The target is an HPr family phosphocarrier protein from Massilicoli timonensis. The site is a largely helical patch of its surface, which a nanobody (VHH) approaches through CDR2 and CDR3.

Target sequence: MKKLYHRIKDPLGLHARPAAKLAELARSYACRITIHSEDRSAVATRIVDVIELGIRHGEQICIIVNGEQEETACQALIDFCQKYL

Starting nanobody: EVQLVESGGGLVRAGGSLRLSCAASLRGLSLNKYTMGWFRQDPGKEREFVAAILWRLDLPSYPDSVKGRFTISKDNARNAVYLQMNNLKPEDTAVYYCAVVRNLFRPASAYEYWGQGTQVTVSS

Folding the sequences together gives this model.
């Protein structure tokens, strides 16, 4: 299991465009990937669930990655967050 | 079927820079379902991941050993990736291989298409 933390820099938060890209990235790995903010969470491949988290600019999220490809997936997600969130 | 052609290798002193290129020849295929990247290999060792870009997302990825020194980029019009290697060290000496895999960053054994390799030598 791997965890990463990221503070949202996108002024619109984790909105539909980055959520769709995140879901596409998440489908590329043999891992369960979940997005967490406080008590809220969603599976990264479920675009609507991710958008419904209501995560805004400046919020910190935790992404939990668990599976056979968790090391590679975690690194890709770190890079993704830096570029798109 | 994908054919990969590498270029740009050579001899450079430590602290120097090189830029590698790899062009993909696709038969009716789009790179949008592919990750394209670079591995390197010393004789007698396994191939080591160096850099890759997930084409559709324009998303680069690097191991810690090269992060901040190497930059991968793509050219959609040419179906090509470039690896800018800065602040080169003797331990970067290896044969560098261009490689392609569908939609996933996987161990080298999972990559389907490989170039013939280009030698990079970094002298002290």
């Amino acid at each position: 299991m791997k965890k990463l933390y990221h503070r949202i820099k996108d002024p619109l938060g984790l909105h539909a465009r980055p959520a769709a890209k995140l879901a596409e990235l998440a489908r590329s790995y043999a891992c369960r990937i979940t997005i967490h903010s406080e008590d809220r969470s969603a599976v990264a491949t479920r675009i609507v669930d991710v958008i419904e988290l209501g995560i805004r600019h400046g919020e910190q999220i935790c992404i939990i990655v668990n599976g056979e490809q968790e090391e590679t997936a975690c690194q890709a997600l770190i890079d993704f967050c830096q570029k798109y969130l | 079927e994908v054919q990969l052609v590498e270029s740009g290798g050579g001899l450079v002193r430590a602290g120097g820079s090189l830029r590698l290129s790899c062009a993909a020849s696709l038969r009716g295929l789009s790179l949008n379902k592919y990750t394209m990247g670079w591995f390197r290999q010393d004789p007698g060792k396994e191939r080591e991941f160096v850099a890759a870009i997930l084409w559709r997302l324009d998303l680069p990825s690097y191991p810690d050993s090269v992060k901040g020194r190497f930059t991968i980029s793509k050219d959609n019009a040419r179906n090509a990736v470039y690896l800018q290697m800065n602040n080169l060290k003797p331990e970067d000496t290896a044969v560098y291989y261009c490689a392609v895999v569908r939609n996933l960053f996987r161990p080298a054994s999972a990559y389907e298409y490989w170039g013939q390799g280009t030698q990079v030598t970094v002298s002290s």

All structures here are predicted, and all outcomes come from scoring their interfaces, not from measurement. Numbering is sequential along each chain and follows no antibody scheme.

In the starting CDR2, R56 and D58 form salt bridges with target E24 and K83, respectively, and S61 hydrogen-bonds to target D79. Binder L57 and L59 pack around target L25, while F105 in CDR3 rests against target Y29, T72 and A76. Every edit is made in the binder, and each candidate is compared with its parent, the best design so far.

## Candidate 1: F105I

F105I is far inferior by the score. The parent's phenylalanine lies against target Y29, T72 and A76, whereas the variant cannot be placed reliably. A shorter, β-branched side chain probably cannot cover the surface that the flat ring reaches.

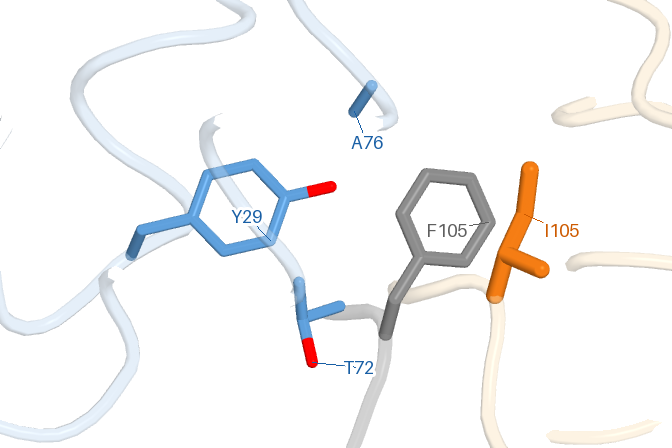
F105I beside target Y29, T72 and A76, with the old side chain gray, the new one orange and target residues blue. Dashes in these pictures mark polar contacts in a single prediction; the text follows the consensus of the predictions, so the two can differ.

## Candidate 2: R102K

With R102K, computed binding is essentially unchanged, and the parent is kept. Neither side chain makes a consistent target contact from this CDR3 position, so exchanging one positive residue for another appears to matter little.

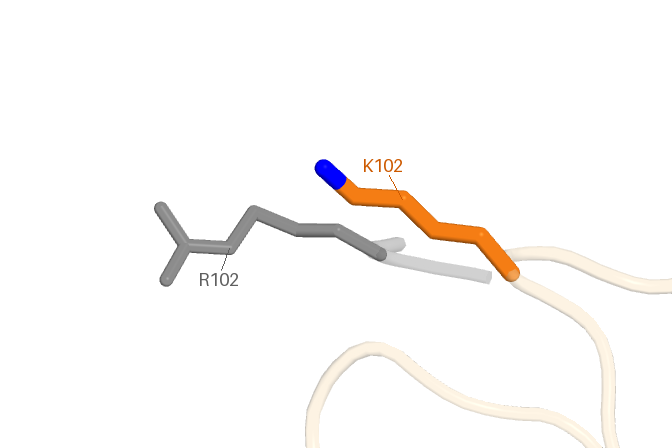
R102K, with no target residue near enough to be drawn.

## Candidate 3: R56S, L104I, F105P

Combining R56S, L104I and F105P sends computed binding sharply down, and no dependable pose emerges. Serine cannot reproduce the salt bridge from R56 to target E24, and proline removes the F105 ring while constraining the CDR3 backbone. Binder L104 only grazes target S28, Y29 and Q69 in the parent. The loss cannot be assigned to any one edit.

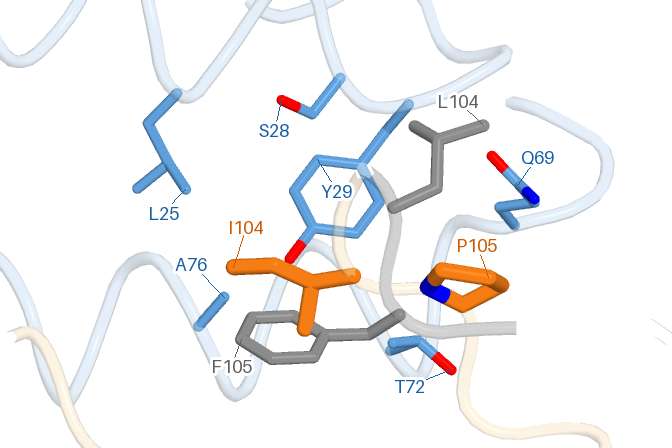
Overlay of L104I and F105P near target S28, Y29, Q69, T72 and A76.

## Candidate 4: R106D

The charge reversal R106D is much inferior by the score. In this parent, R106 of CDR3 has no stable target contact, and the variant's placement is uncertain, so contacts do not explain the result. One possibility is that a new carboxylate is unwelcome near a surface bearing target D79.

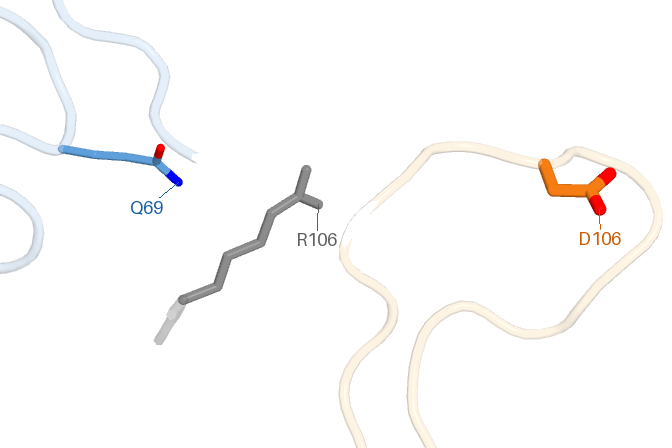
Overlay of R106D with target Q69.

## Candidate 5: L104A

Computed binding goes down with L104A. The leucine only brushes target S28, Y29 and Q69, yet trimming it to a methyl group leaves the complex poorly defined. Its bulk may help shape CDR3 in a way those light contacts do not reveal.

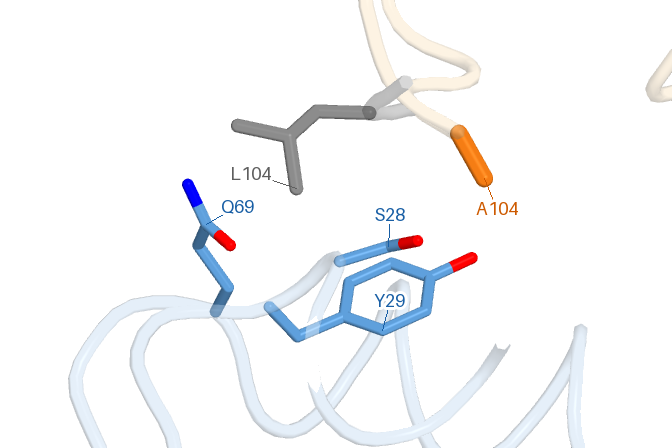
L104A beside target S28, Y29 and Q69.

## Candidate 6: L57D, S61T, L104R

Together, L57D, S61T and L104R are far inferior by the score. In the parent, L57 packs against target K21, E24 and L25, and S61 hydrogen-bonds to target D79. The variant has no trustworthy pose. Placing aspartate near target E24 and the nonpolar L25 is a plausible cost, although the added branch at binder position 61 and the charge at 104 may also contribute.

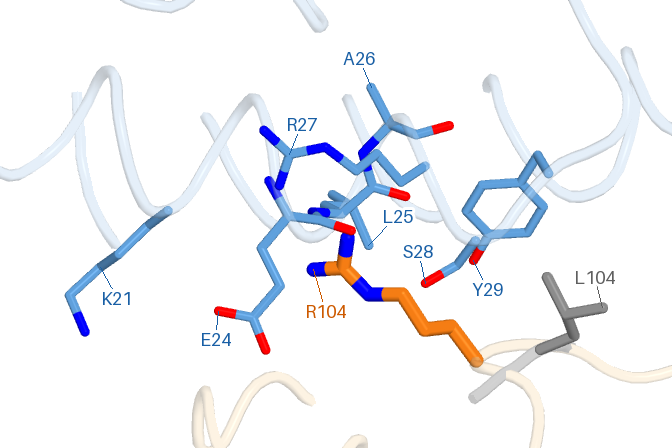
Overlay of L104R with target residues including E24, L25, S28 and Y29.

## Candidate 7: L57Y

L57Y brings computed binding down steeply. Besides packing against target K21, E24 and L25, the parent residue shares a backbone hydrogen bond with target Y84. With tyrosine, the binder cannot be positioned with confidence, suggesting that a large ring with a polar tip fits poorly here.

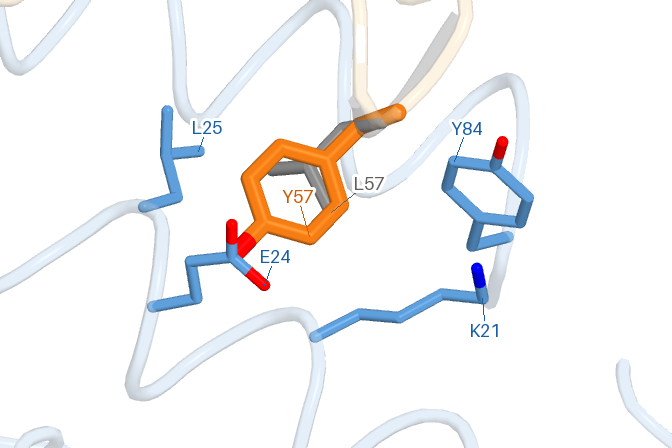
Overlay of L57Y among target K21, E24, L25 and Y84.

## Candidate 8: L59Y

By the score, L59Y is greatly inferior to the parent. This CDR2 leucine sits against target L25, D79 and F80, and its replacement yields no reliable arrangement. The largely nonpolar space may be too tight for a rigid phenol.

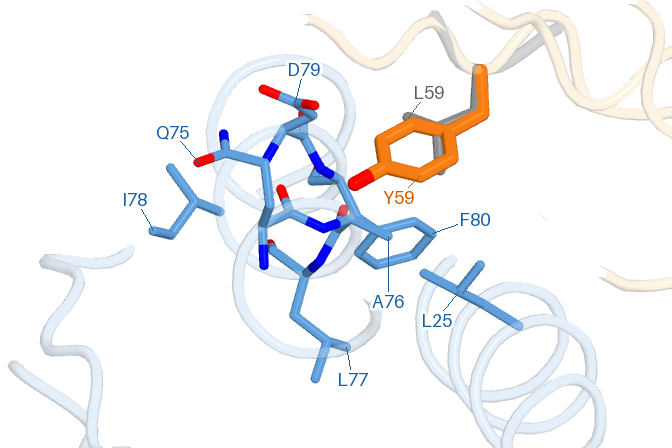
Overlay of L59Y with target residues including L25, A76, D79 and F80.

## Candidate 9: R102K, N103L, P107D

The combination of R102K, N103L and P107D is superior by the score and becomes the parent. Where N103 barely reaches target S28, L103 packs against both S28 and Y29. Binder positions 102 and 107 lack steady target contacts before and after.

Leucine against an aromatic ring is an attractive explanation, especially as R102K alone is neutral, but nothing separates N103L from P107D. In the new parent, binder R106 also packs against target Q75 and forms a salt bridge with target D79, which suggests a wider adjustment of CDR3.

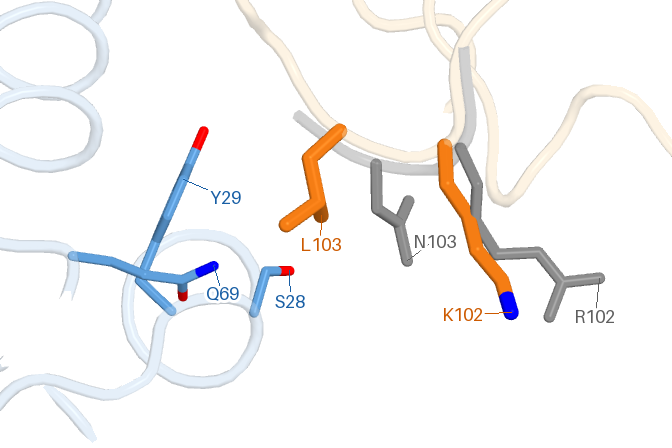
Overlay of N103L and R102K with target S28, Y29 and Q69.

## Candidate 10: L59V, L103V, R106P

With L59V, L103V and R106P, computed binding goes far down, and the pose becomes uncertain. The valines shorten the side chains that meet target L25, D79 and F80 (from position 59) and target S28 and Y29 (from 103). Proline cannot supply the salt bridge to target D79. Any of these changes could be costly.

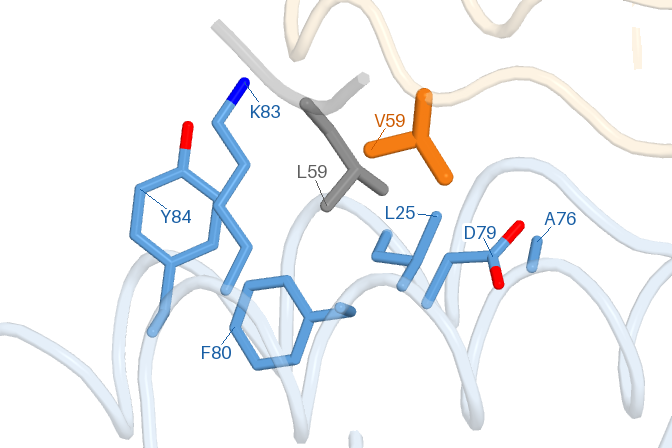
L59V with target residues including L25, D79, F80 and Y84.

## Candidate 11: R106K

R106K is markedly inferior by the score. Arginine lies along target Q75 and pairs with target D79, but the lysine variant gives no convincing complex despite keeping the charge. The reach and broad hydrogen-bonding edge of the guanidinium group may be what this position needs.

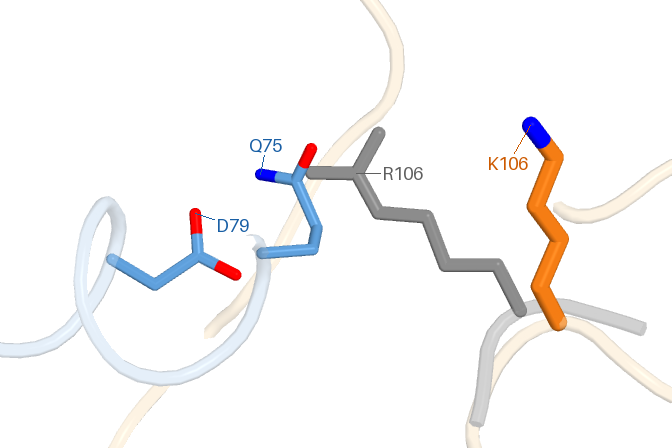
Overlay of R106K beside target Q75 and D79.

## Candidate 12: V101A

Computed binding goes up with V101A, and the edit is carried forward. Neither valine nor alanine touches the target consistently, so contacts offer no explanation. A smaller side chain near the start of CDR3 might let the loop settle more favorably.

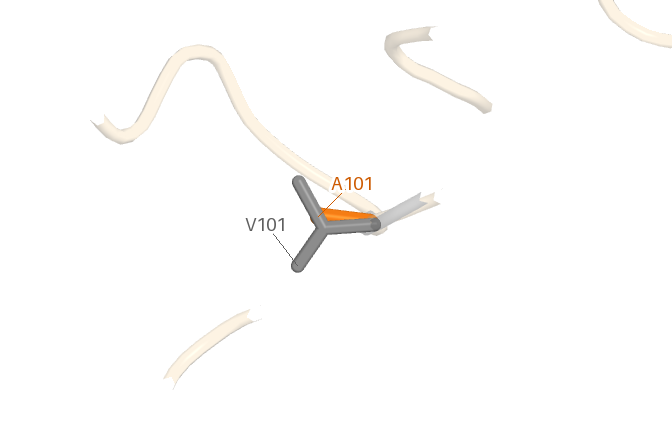
V101A, with no target residue close enough to appear.

## Candidate 13: L59K

The L59K candidate is far inferior by the score. It puts a charged side chain where leucine meets target L25, D79 and F80, and no reliable pose results. Although lysine could in principle pair with target D79, this outcome and that of L59Y suggest that compact, nonpolar packing matters more.

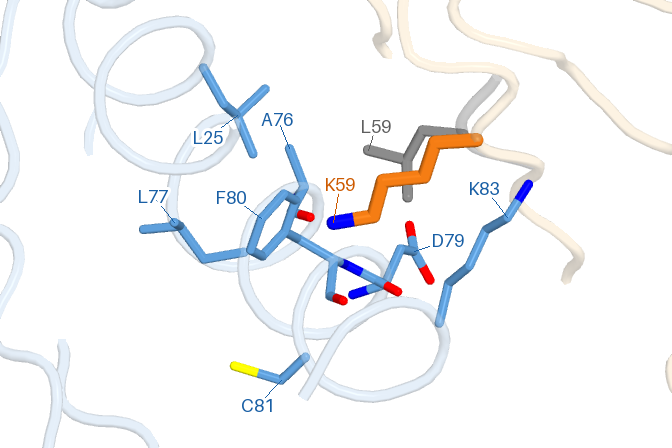
Overlay of L59K with target residues including L25, D79, F80 and K83.

## Candidate 14: F105Y

F105Y is superior by the score and joins the parent. Just before this edit, F105 packs only against target T72. Tyrosine keeps that contact and adds a hydrogen bond to Q69, in a target loop. Given the loss with isoleucine in an earlier parent, the position appears to favor an aromatic ring, with the hydroxyl likely supplying the extra polar link.

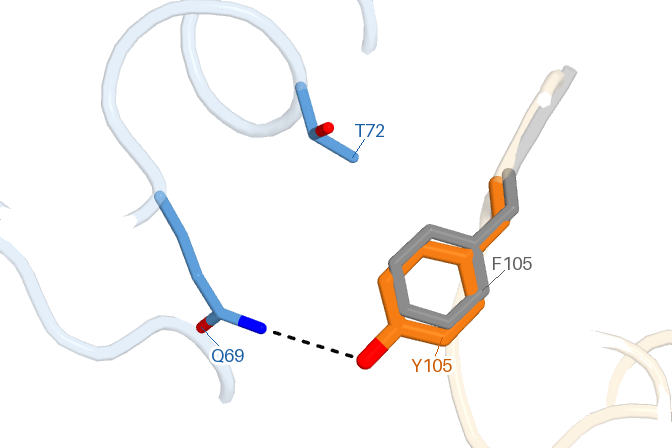
F105Y beside target Q69 and T72.

## Candidate 15: L57Q

On introducing L57Q, computed binding goes down sharply. The leucine's packing against target K21, E24 and L25 gives way to an ill-defined complex. Glutamine is comparable in size but polar, so the position probably depends on hydrophobic contact with target L25 and the aliphatic stems of its charged neighbors.

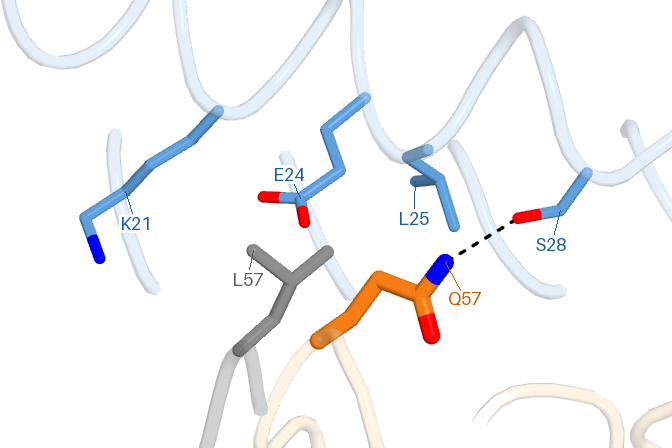
L57Q beside target K21, E24, L25 and S28.

## Candidate 16: L54Y, L103A, L104K

The set L54Y, L103A and L104K is much inferior by the score. In CDR2, Y54 turns a glancing contact with target L25 into packing and hydrogen-bonds to target S28. In CDR3, A103 still packs against target S28 but meets target Y29 through a backbone hydrogen bond instead of packing.

The parent's L104 by now rests on target A76 and shares a backbone hydrogen bond with target Y29, whereas K104 merely skims target Q69 and T72. Binder Y105 also shifts its packing from target T72 to A76. Losing the two CDR3 leucines may outweigh the new contacts, though the three edits are not separated.

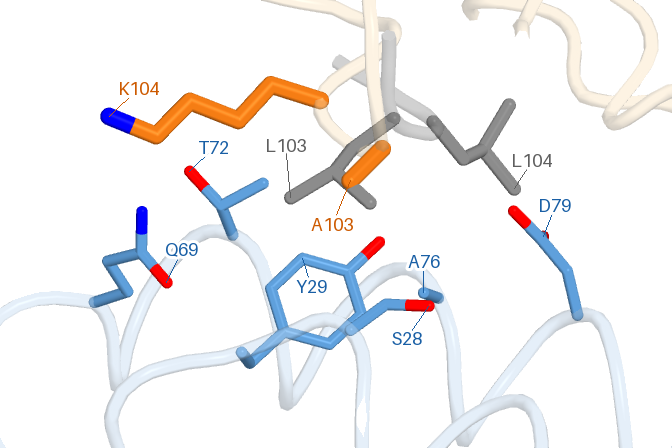
L103A and L104K with target S28, Y29, Q69, T72, A76 and D79.

## Candidate 17: L57P, S61N, L103V

Computed binding goes far down when L57P, S61N and L103V are combined, and the binder has no clear placement. Proline could disturb both the packing at position 57 and its backbone hydrogen bond with target Y84. Asparagine changes the reach of the group that bonds to target D79, and valine offers less surface to target S28 and Y29. Their individual shares are unknown.

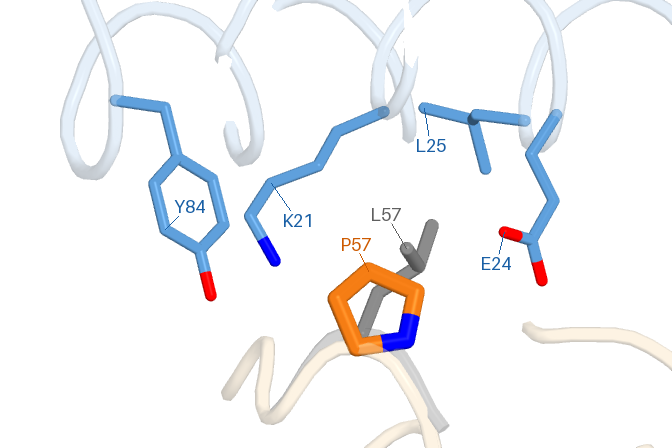
Overlay of L57P among target K21, E24, L25 and Y84.

## Candidate 18: D58E

D58E is about level by the score and is not adopted. The backbone hydrogen bond with target K83 persists, while the salt bridge to that residue is lost. This suggests that the charge pair contributes little, as is common for salt bridges open to solvent.

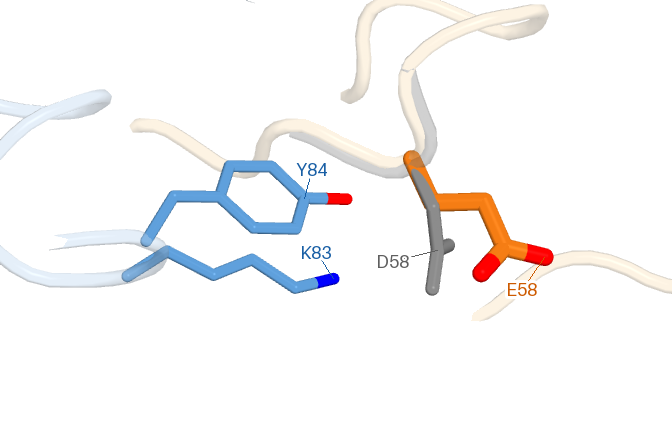
D58E beside target K83 and Y84.

## The resulting design

The best design overall is candidate 14, which carries V101A, R102K, N103L, F105Y and P107D, all in CDR3. It is far superior to the starting nanobody by the score, and its interface is predicted with confidence.

Final sequence: EVQLVESGGGLVRAGGSLRLSCAASLRGLSLNKYTMGWFRQDPGKEREFVAAILWRLDLPSYPDSVKGRFTISKDNARNAVYLQMNNLKPEDTAVYYCAVAKLLYRDASAYEYWGQGTQVTVSS

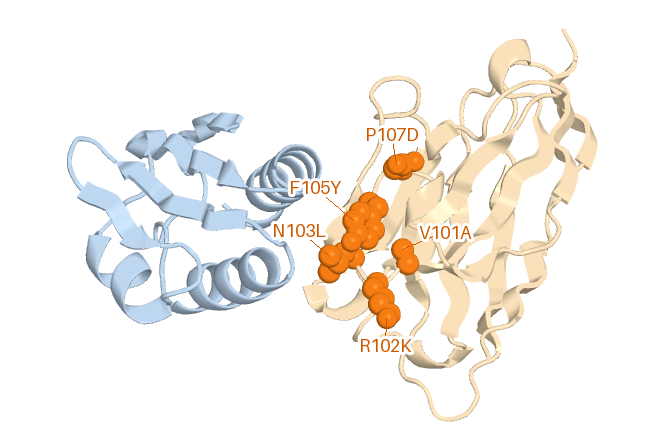
The whole final complex, with the target pale blue, the binder pale orange and side chains that differ from the start as orange spheres.

## What the target favors

In CDR2, the predictions favor leucine at both 57 and 59, the first against target K21, E24 and L25 and the second against target L25, D79 and F80. Polar contacts flank this pair: binder R56 with target E24, D58 with target K83, and S61 with target D79. Position 58 tolerates glutamate, while 56 and 61 are never edited alone, so their requirements are less certain.

In CDR3, the favored arrangement has leucine at 103 against target S28 and Y29, leucine at 104 against target A76, tyrosine at 105 reaching target Q69 and T72, and arginine at 106 meeting target Q75 and D79. Alanine is preferred to valine at binder position 101, apparently for an indirect reason.

The predictions disfavor polar, charged or bulky aromatic replacements for the leucines at 57 and 59, as well as trimming L104 or removing the ring at 105. At 106, positive charge alone appears insufficient, since even lysine in place of arginine sharply lowers computed binding.